Mutating an antibody Fv against a clostridial Coat F domain-containing protein

An arginine near the end of a helix is the landmark of this site on the Coat F domain-containing protein from Clostridia. Loops from both antibody chains gather around it, the heavy chain covering the helix end and the light chain reaching back along a glutamine-rich stretch. All structures and effects here come from prediction, and real binding may differ.

Target: MPLTQAELMQLRENLSSELLMIQKCGVYAAQCTDPQLKQLFSSLQQAHQRHYNTLMRHLGGQQLM

Starting Fv: VH: QVQLVESGGGLIQPGGSLRLSCAVSGFTLSNALMTWVRQAPGKGLEWVSVIFIAGNTNYADSVVGRFTISRDNSKNTLYLQMNSLRAEDTAVYYCASIESPDDGDDVFAYWGQGTLVTVSS VL: DIQMTQSPSTLSASVGDRVTITCRASQSIFNFVAWYQQKPGKAPKLLIYDASKLQSGVPSRFSGSGSGTEFTLTISSLQPDDFATYYCQQEKNILRITFGQGTKVDIK

Structure prediction before any mutation:
Amino acid sequence: MPLTQAELMQLRENLSSELLMIQKCGVYAAQCTDPQLKQLFSSLQQAHQRHYNTLMRHLGGQQLM
Amino acid sequence: QVQLVESGGGLIQPGGSLRLSCAVSGFTLSNALMTWVRQAPGKGLEWVSVIFIAGNTNYADSVVGRFTISRDNSKNTLYLQMNSLRAEDTAVYYCASIESPDDGDDVFAYWGQGTLVTVSS
Amino acid sequence: DIQMTQSPSTLSASVGDRVTITCRASQSIFNFVAWYQQKPGKAPKLLIYDASKLQSGVPSRFSGSGSGTEFTLTISSLQPDDFATYYCQQEKNILRITFGQGTKVDIK
Repeated sequence: MPLTQAELMQLRENLSSELLMIQKCGVYAAQCTDPQLKQLFSSLQQAHQRHYNTLMRHLGGQQLM
Repeated sequence: QVQLVESGGGLIQPGGSLRLSCAVSGFTLSNALMTWVRQAPGKGLEWVSVIFIAGNTNYADSVVGRFTISRDNSKNTLYLQMNSLRAEDTAVYYCASIESPDDGDDVFAYWGQGTLVTVSS
Repeated sequence: DIQMTQSPSTLSASVGDRVTITCRASQSIFNFVAWYQQKPGKAPKLLIYDASKLQSGVPSRFSGSGSGTEFTLTISSLQPDDFATYYCQQEKNILRITFGQGTKVDIK
């Protein structure tokens, strides 16, 4: 089904949010000394990367900010 | 059952044009990320192009400006328009899809059997 | 682009051998690696996805491991049907998909 303009804008906003969370979780994992918490942030980073890729399948990366 | 069938390959002279088709059955191609991947004789796999669900496209550097990926949703068919063909474009061309979006996988799960394109004088 | 480097390029093995193929990514790709088997004249067949998950219908002698930049495909006991070429593929960057150069497994 074709995407409406509102849906397209929501996808762009969600892509930006996922990219930010990938970056934040990577920083948190690097800064943590507790091994269990470090693993948690690394797992969260991976999950956000997967969500980002799922959204990217729709848009293809064009017109991202 | 899912089936991808490529066609349109053949012998063409350098500078020529050719359009490949990939007929898709078993799923709606516009719900999947669709790609072309090629393999020169005796060589490895090389990604060529992708079309995303919304219709945006991307290309390998070796083909950008010469090849165009497209789809016809009414025929459930993927295309690769190849212009300004060169000897190095000689390869078996595969179409491939990622599994359904509801599965969440980003890997190529379905491949066609390929169509041979030979570019020589 | 994310480069995927396989080793070895070729190997010779006997039925029953344990075979290990490695793939290195030029940057962290988490677990976003697939492994494919290809026989002459045939399309690639998906074996492993997400570095370690076995695709439906693939024999359990195939396994994958690794995360980050180093990944392995292992065949625990090589069978006659396993003589083929194997490719790794990254799917972290779906805008520019890349494959390893391939590993040919030949009968000894």

Numbering is sequential along each chain, making that arginine target Arg57. Each step mutates the parent, meaning the best design so far.

1. Light-chain I94N replaces a CDR-L3 isoleucine lying against target Met56 and Arg57. Modelled in complex with the target, the variant is seemingly a weaker binder, and the parent stays. No reliable pose emerges, but an amide probably suits the methionine less well than a hydrocarbon does.

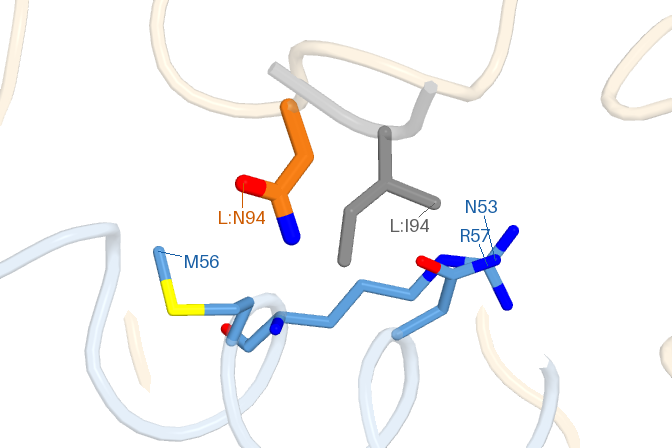
Light-chain I94N, with the old side chain gray, the new one orange, and target Asn53, Met56 and Arg57 blue. Throughout, dashed lines are the polar contacts of just the one model drawn; the discussion ignores those that don't recur across predictions.

2. Heavy-chain E99D comes with light-chain F30G/N31D/V33L. Heavy-chain Glu99 grazes target Arg57; light-chain Phe30 covers target Gln45, Gln46 and Gln49, light-chain Asn31 hydrogen-bonds to that Gln46, and the valine makes no steady contact. The predicted effect is that binding gets weaker, so the set is dropped. The complex is uncertain, and although glycine removes a broad surface, no single mutation can be blamed.

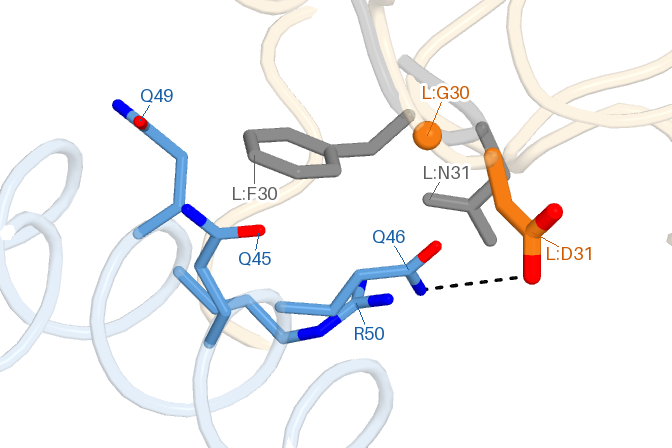
Light-chain F30G/N31D beside target Gln45, Gln46, Gln49 and Arg50.

3. Light-chain F30M changes only the CDR-L1 ring over target Gln45, Gln46 and Gln49. Following this mutation, the Fv is expected to bind about as strongly as before, and the parent is retained. Methionine reaches the same glutamines, suggesting that a long nonpolar side chain suffices. Elsewhere, heavy-chain Glu99 gains a salt bridge to target Arg57, while heavy-chain Phe52 leaves target Met56 and light-chain Asn31 loses its hydrogen bond.

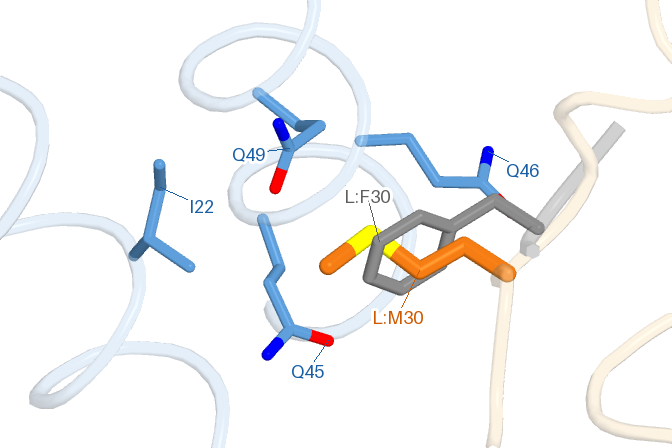
Light-chain F30M with target Ile22, Gln45, Gln46 and Gln49.

4. Light-chain F32W enlarges a CDR-L1 ring resting on target Gln46, Gln49 and Arg50. When it is introduced into the parent, predicted binding is weakened, and phenylalanine stays. The variant cannot be placed with confidence; perhaps the indole fits poorly among these long side chains.

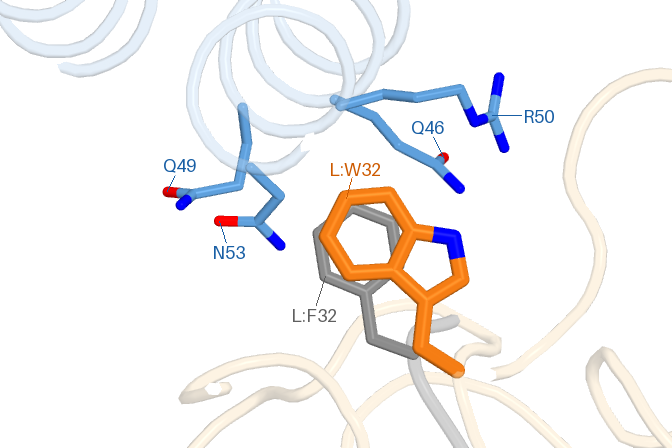
Light-chain F32W near target Gln46, Gln49, Arg50 and Asn53.

5. Heavy-chain A54T accompanies light-chain F30N/D50R/L95G. The alanine shares a backbone hydrogen bond with target His58, the phenylalanine covers the target glutamines, the CDR-L2 aspartate pairs with target Arg50, and the leucine touches target Met56 and Gly60. The modelled variant appears to be a weaker binder and is set aside. Its contacts are unresolved. Turning a salt bridge into facing positive charges is a plausible cost, though this step does not isolate it.

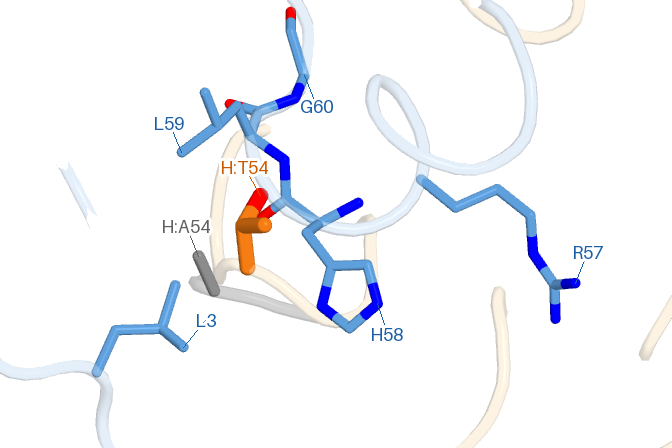
Heavy-chain A54T, laid onto the parent's pose, near target Leu3, Arg57 and His58.

6. Light-chain F32H puts imidazole where the phenyl ring meets target Gln46, Gln49 and Arg50. The expected effect is weaker binding, so the parent stands. Without a dependable pose, I can only infer that a smaller, polar ring covers this patch less well.

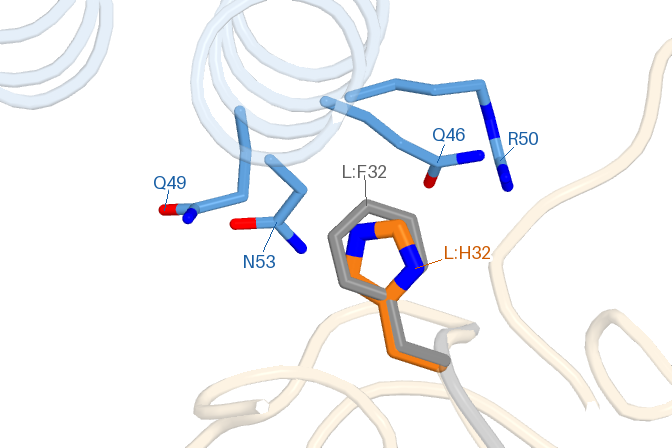
Light-chain F32H, superimposed on the parent's pose, with target Gln46, Gln49 and Arg50.

7. Light-chain F32N swaps that same ring on target Gln46, Gln49 and Arg50 for a short amide. Following the swap, the Fv is predicted to bind more weakly, and the mutation is discarded. Its placement is uncertain, but hydrogen-bonding potential apparently cannot replace the ring's fit, even among polar neighbours.

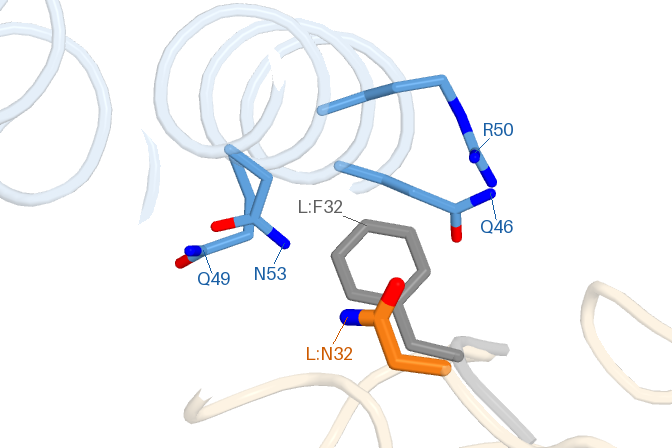
Light-chain F32N, laid onto the parent's pose, beside target Gln46, Gln49 and Arg50.

8. Heavy-chain P101E replaces a CDR-H3 proline that only brushes target Arg57. When it enters the parent, computed binding is essentially unchanged, and it is not carried forward. The glutamate finds no lasting partner, which may explain the indifference. Heavy-chain Phe52 again loses touch with target Met56.

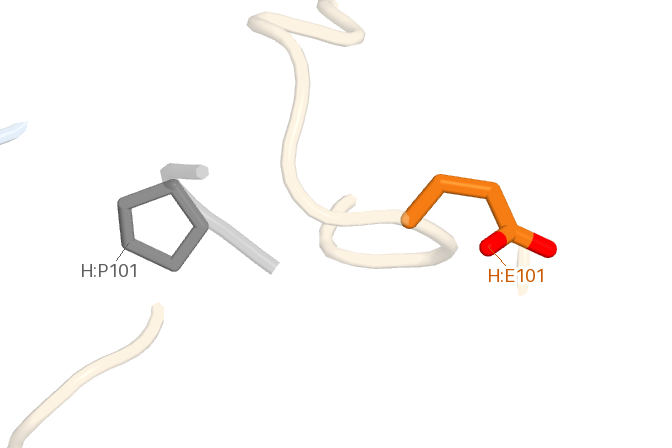
Heavy-chain P101E, with the parent laid onto the new pose and no target residue close enough to draw.

9. Heavy-chain F52D alters the CDR-H2 ring spanning target Met56, Arg57, Leu59 and Gly60. In the model, this variant looks like a weaker binder, so the parent remains. There is no trustworthy pose, but a short carboxylate presumably cannot cover the helix end as phenylalanine does.

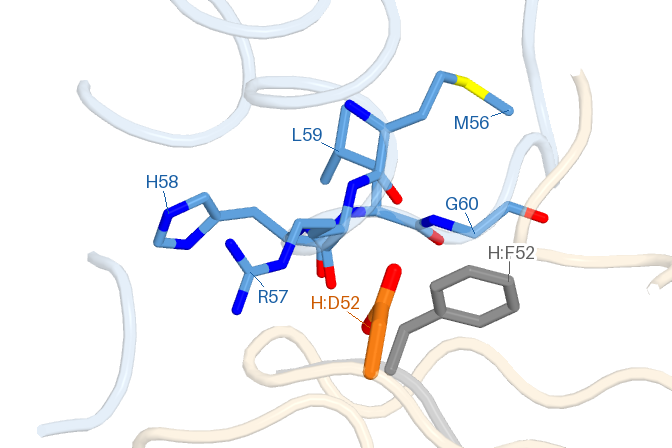
Heavy-chain F52D, overlaid on the parent's pose, with target Met56 through Gly60.

10. Heavy-chain F52L/I53L/D106S is paired with light-chain L95Y. The phenylalanine covers the helix end, the isoleucine touches target His58 and Arg57 and bonds to the latter's backbone, and the aspartate has no steady partner. Light-chain Leu95 meets target Met56 and Gly60. The computed effect is weaker binding, and none is kept. With the complex unsettled, losing one ring and crowding in another are both possible causes.

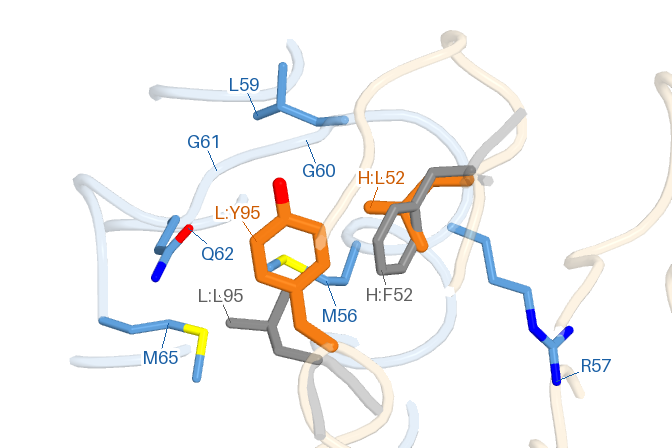
Heavy-chain F52L and light-chain L95Y around target Met56, Arg57, Leu59 and Gly60.

11. Light-chain F32T puts a small, branched residue in place of the ring on target Gln46, Gln49 and Arg50. Following this change, the Fv is expected to bind more weakly, leaving the parent in place. The geometry is again unreliable. Since larger and smaller replacements both lose, phenylalanine's particular shape and nonpolar face probably matter.

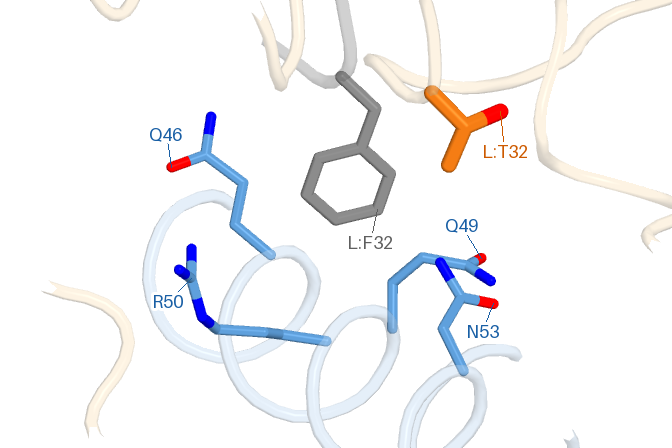
Light-chain F32T with target Gln46, Gln49, Arg50 and Asn53.

12. Heavy-chain I53L/N56F joins light-chain K92I/L95N. Heavy-chain Ile53 contacts target Arg57 and His58, while heavy-chain Asn56 touches target Leu59 and Gln62, hydrogen-bonding to the leucine's backbone. Light-chain Lys92 lies on target Gln49 with its backbone bonded to target Asn53, and light-chain Leu95 meets target Met56 and Gly60. When these mutations are introduced, predicted binding improves, and the variant becomes the parent. Heavy-chain Leu53 and light-chain Ile92 preserve the earlier contacts, and heavy-chain Phe56 rests on target Leu59 without the hydrogen bond. Light-chain Asn95 touches target Gly60 and bonds to the backbone of target Gly61. Heavy-chain Ala54 also reaches target Leu3, while heavy-chain Phe52 leaves target Met56. A ring against leucine and an amide against exposed backbone both make chemical sense, but the credit cannot be divided.

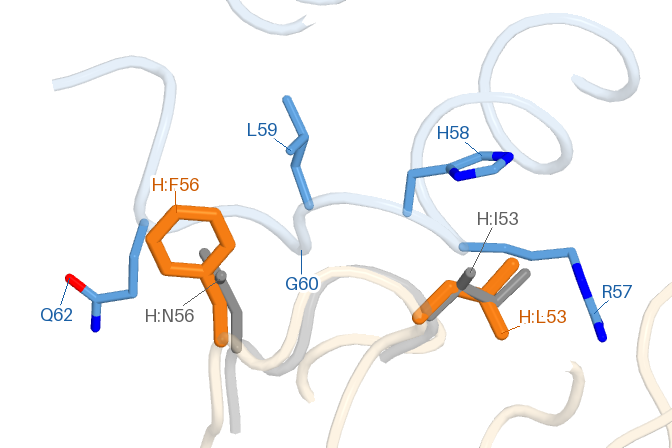
Heavy-chain I53L/N56F beside target Arg57, His58, Leu59 and Gln62.

13. Heavy-chain D105P removes a CDR-H3 aspartate that forms a salt bridge with target Arg50. Modelled with the target, the variant is seemingly a stronger binder and takes over as parent. Proline only skims target Arg50 and Arg57, but the backbones of heavy-chain Asp102 and Gly104 now hydrogen-bond to that Arg57, and heavy-chain Asp103 bonds to target Thr54. Proline probably favors a loop shape worth more than the lost charge pair.

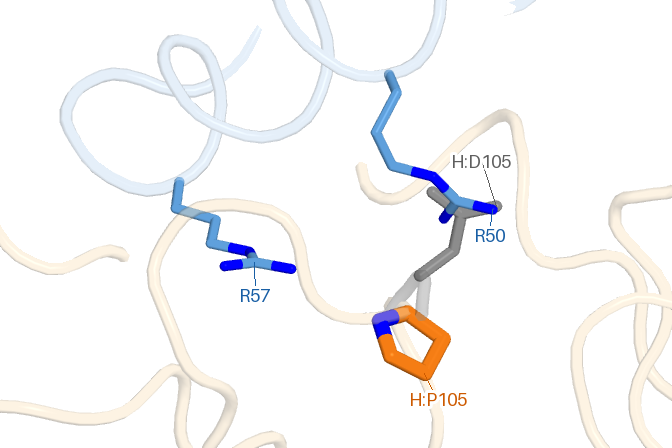
Heavy-chain D105P with target Arg50 and Arg57.

14. Heavy-chain F52S removes the ring now lying over target Arg57, Leu59 and Gly60. The predicted effect is that binding gets much weaker, so phenylalanine stays. Serine hydrogen-bonds to the backbone of target His58, and heavy-chain Ile98 and Pro105 gain contacts with target Arg57. These apparently fall well short of replacing the ring's broad surface.

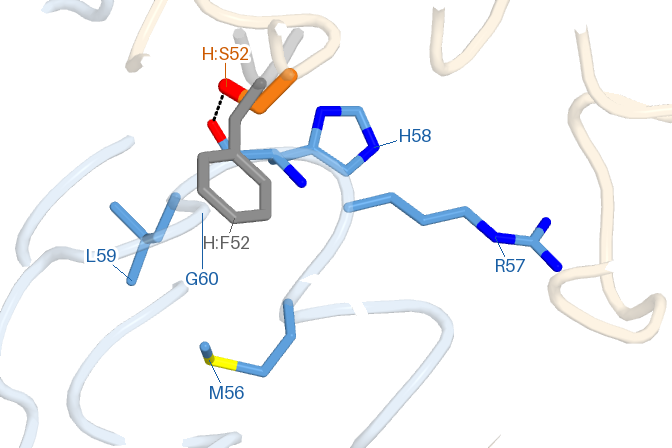
Heavy-chain F52S beside target Met56 through Gly60.

15. Heavy-chain F52H/A54V comes with light-chain F30D/I94V. The heavy-chain phenylalanine covers the helix end and the alanine meets target Leu3 and His58; the light-chain phenylalanine covers the target glutamines and the isoleucine meets target Met56 and Arg57. Following these mutations, the Fv is predicted to bind far more weakly, and the parent is kept. No clear pose explains why, though making both rings' positions polar may contribute.

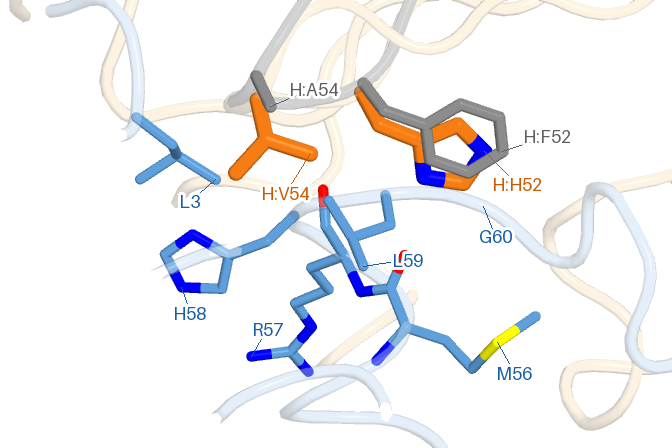
Heavy-chain F52H/A54V, laid onto the parent's pose, near target Leu3 and Met56 through Gly60.

16. Heavy-chain D103F replaces the CDR-H3 aspartate hydrogen-bonded to target Thr54. When it is introduced into the parent, modelled binding improves, and the mutation is kept. The ring lies against target His51 and Thr54, and its backbone bonds to the threonine. Heavy-chain Asp102 trades its bond to target Arg57 for contact with that threonine, and light-chain Asn31 loses its bond to target Gln46. The added packing probably outweighs those losses.

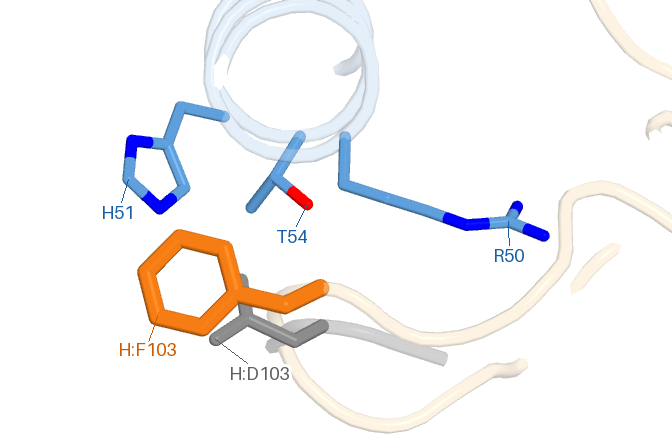
Heavy-chain D103F with target Arg50, His51 and Thr54.

The best design carries heavy-chain I53L/N56F/D103F/D105P and light-chain K92I/L95N. It is predicted to bind far better than the starting Fv, with moderate confidence in the interface.

Final Fv: VH: QVQLVESGGGLIQPGGSLRLSCAVSGFTLSNALMTWVRQAPGKGLEWVSVIFLAGFTNYADSVVGRFTISRDNSKNTLYLQMNSLRAEDTAVYYCASIESPDFGPDVFAYWGQGTLVTVSS VL: DIQMTQSPSTLSASVGDRVTITCRASQSIFNFVAWYQQKPGKAPKLLIYDASKLQSGVPSRFSGSGSGTEFTLTISSLQPDDFATYYCQQEININRITFGQGTKVDIK

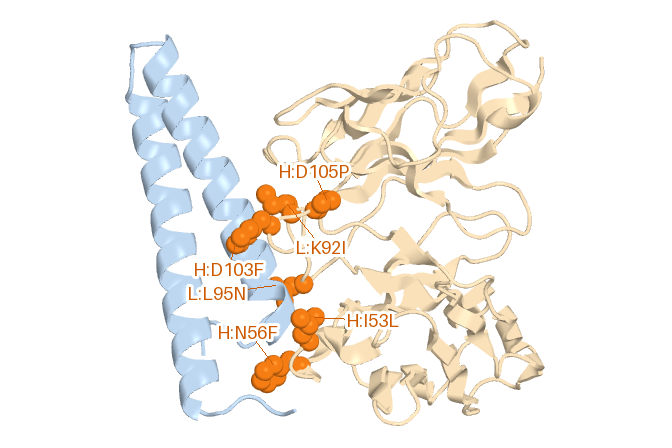
The final complex, with the target pale blue, the Fv pale orange and the mutated side chains as orange spheres.

The predictions favor a binder that surrounds target Arg57. Heavy-chain Leu33, Phe52 and Leu53 and light-chain Ile94 supply nonpolar walls, the CDR-H3 backbone supplies hydrogen bonds, and heavy-chain Asp106 adds a salt bridge. In that loop, proline at 105 and phenylalanine at 103 are each preferred to aspartate. Target Arg50 takes acidic partners, light-chain Asp50 and Glu91, while the helix end and following loop accept heavy-chain Phe56 and light-chain Asn95, favored only as part of a group. Light-chain position 30 tolerates phenylalanine or methionine. The changes to avoid, on these predictions, are replacing heavy-chain Phe52 or light-chain Phe32 and making light-chain Ile94 polar.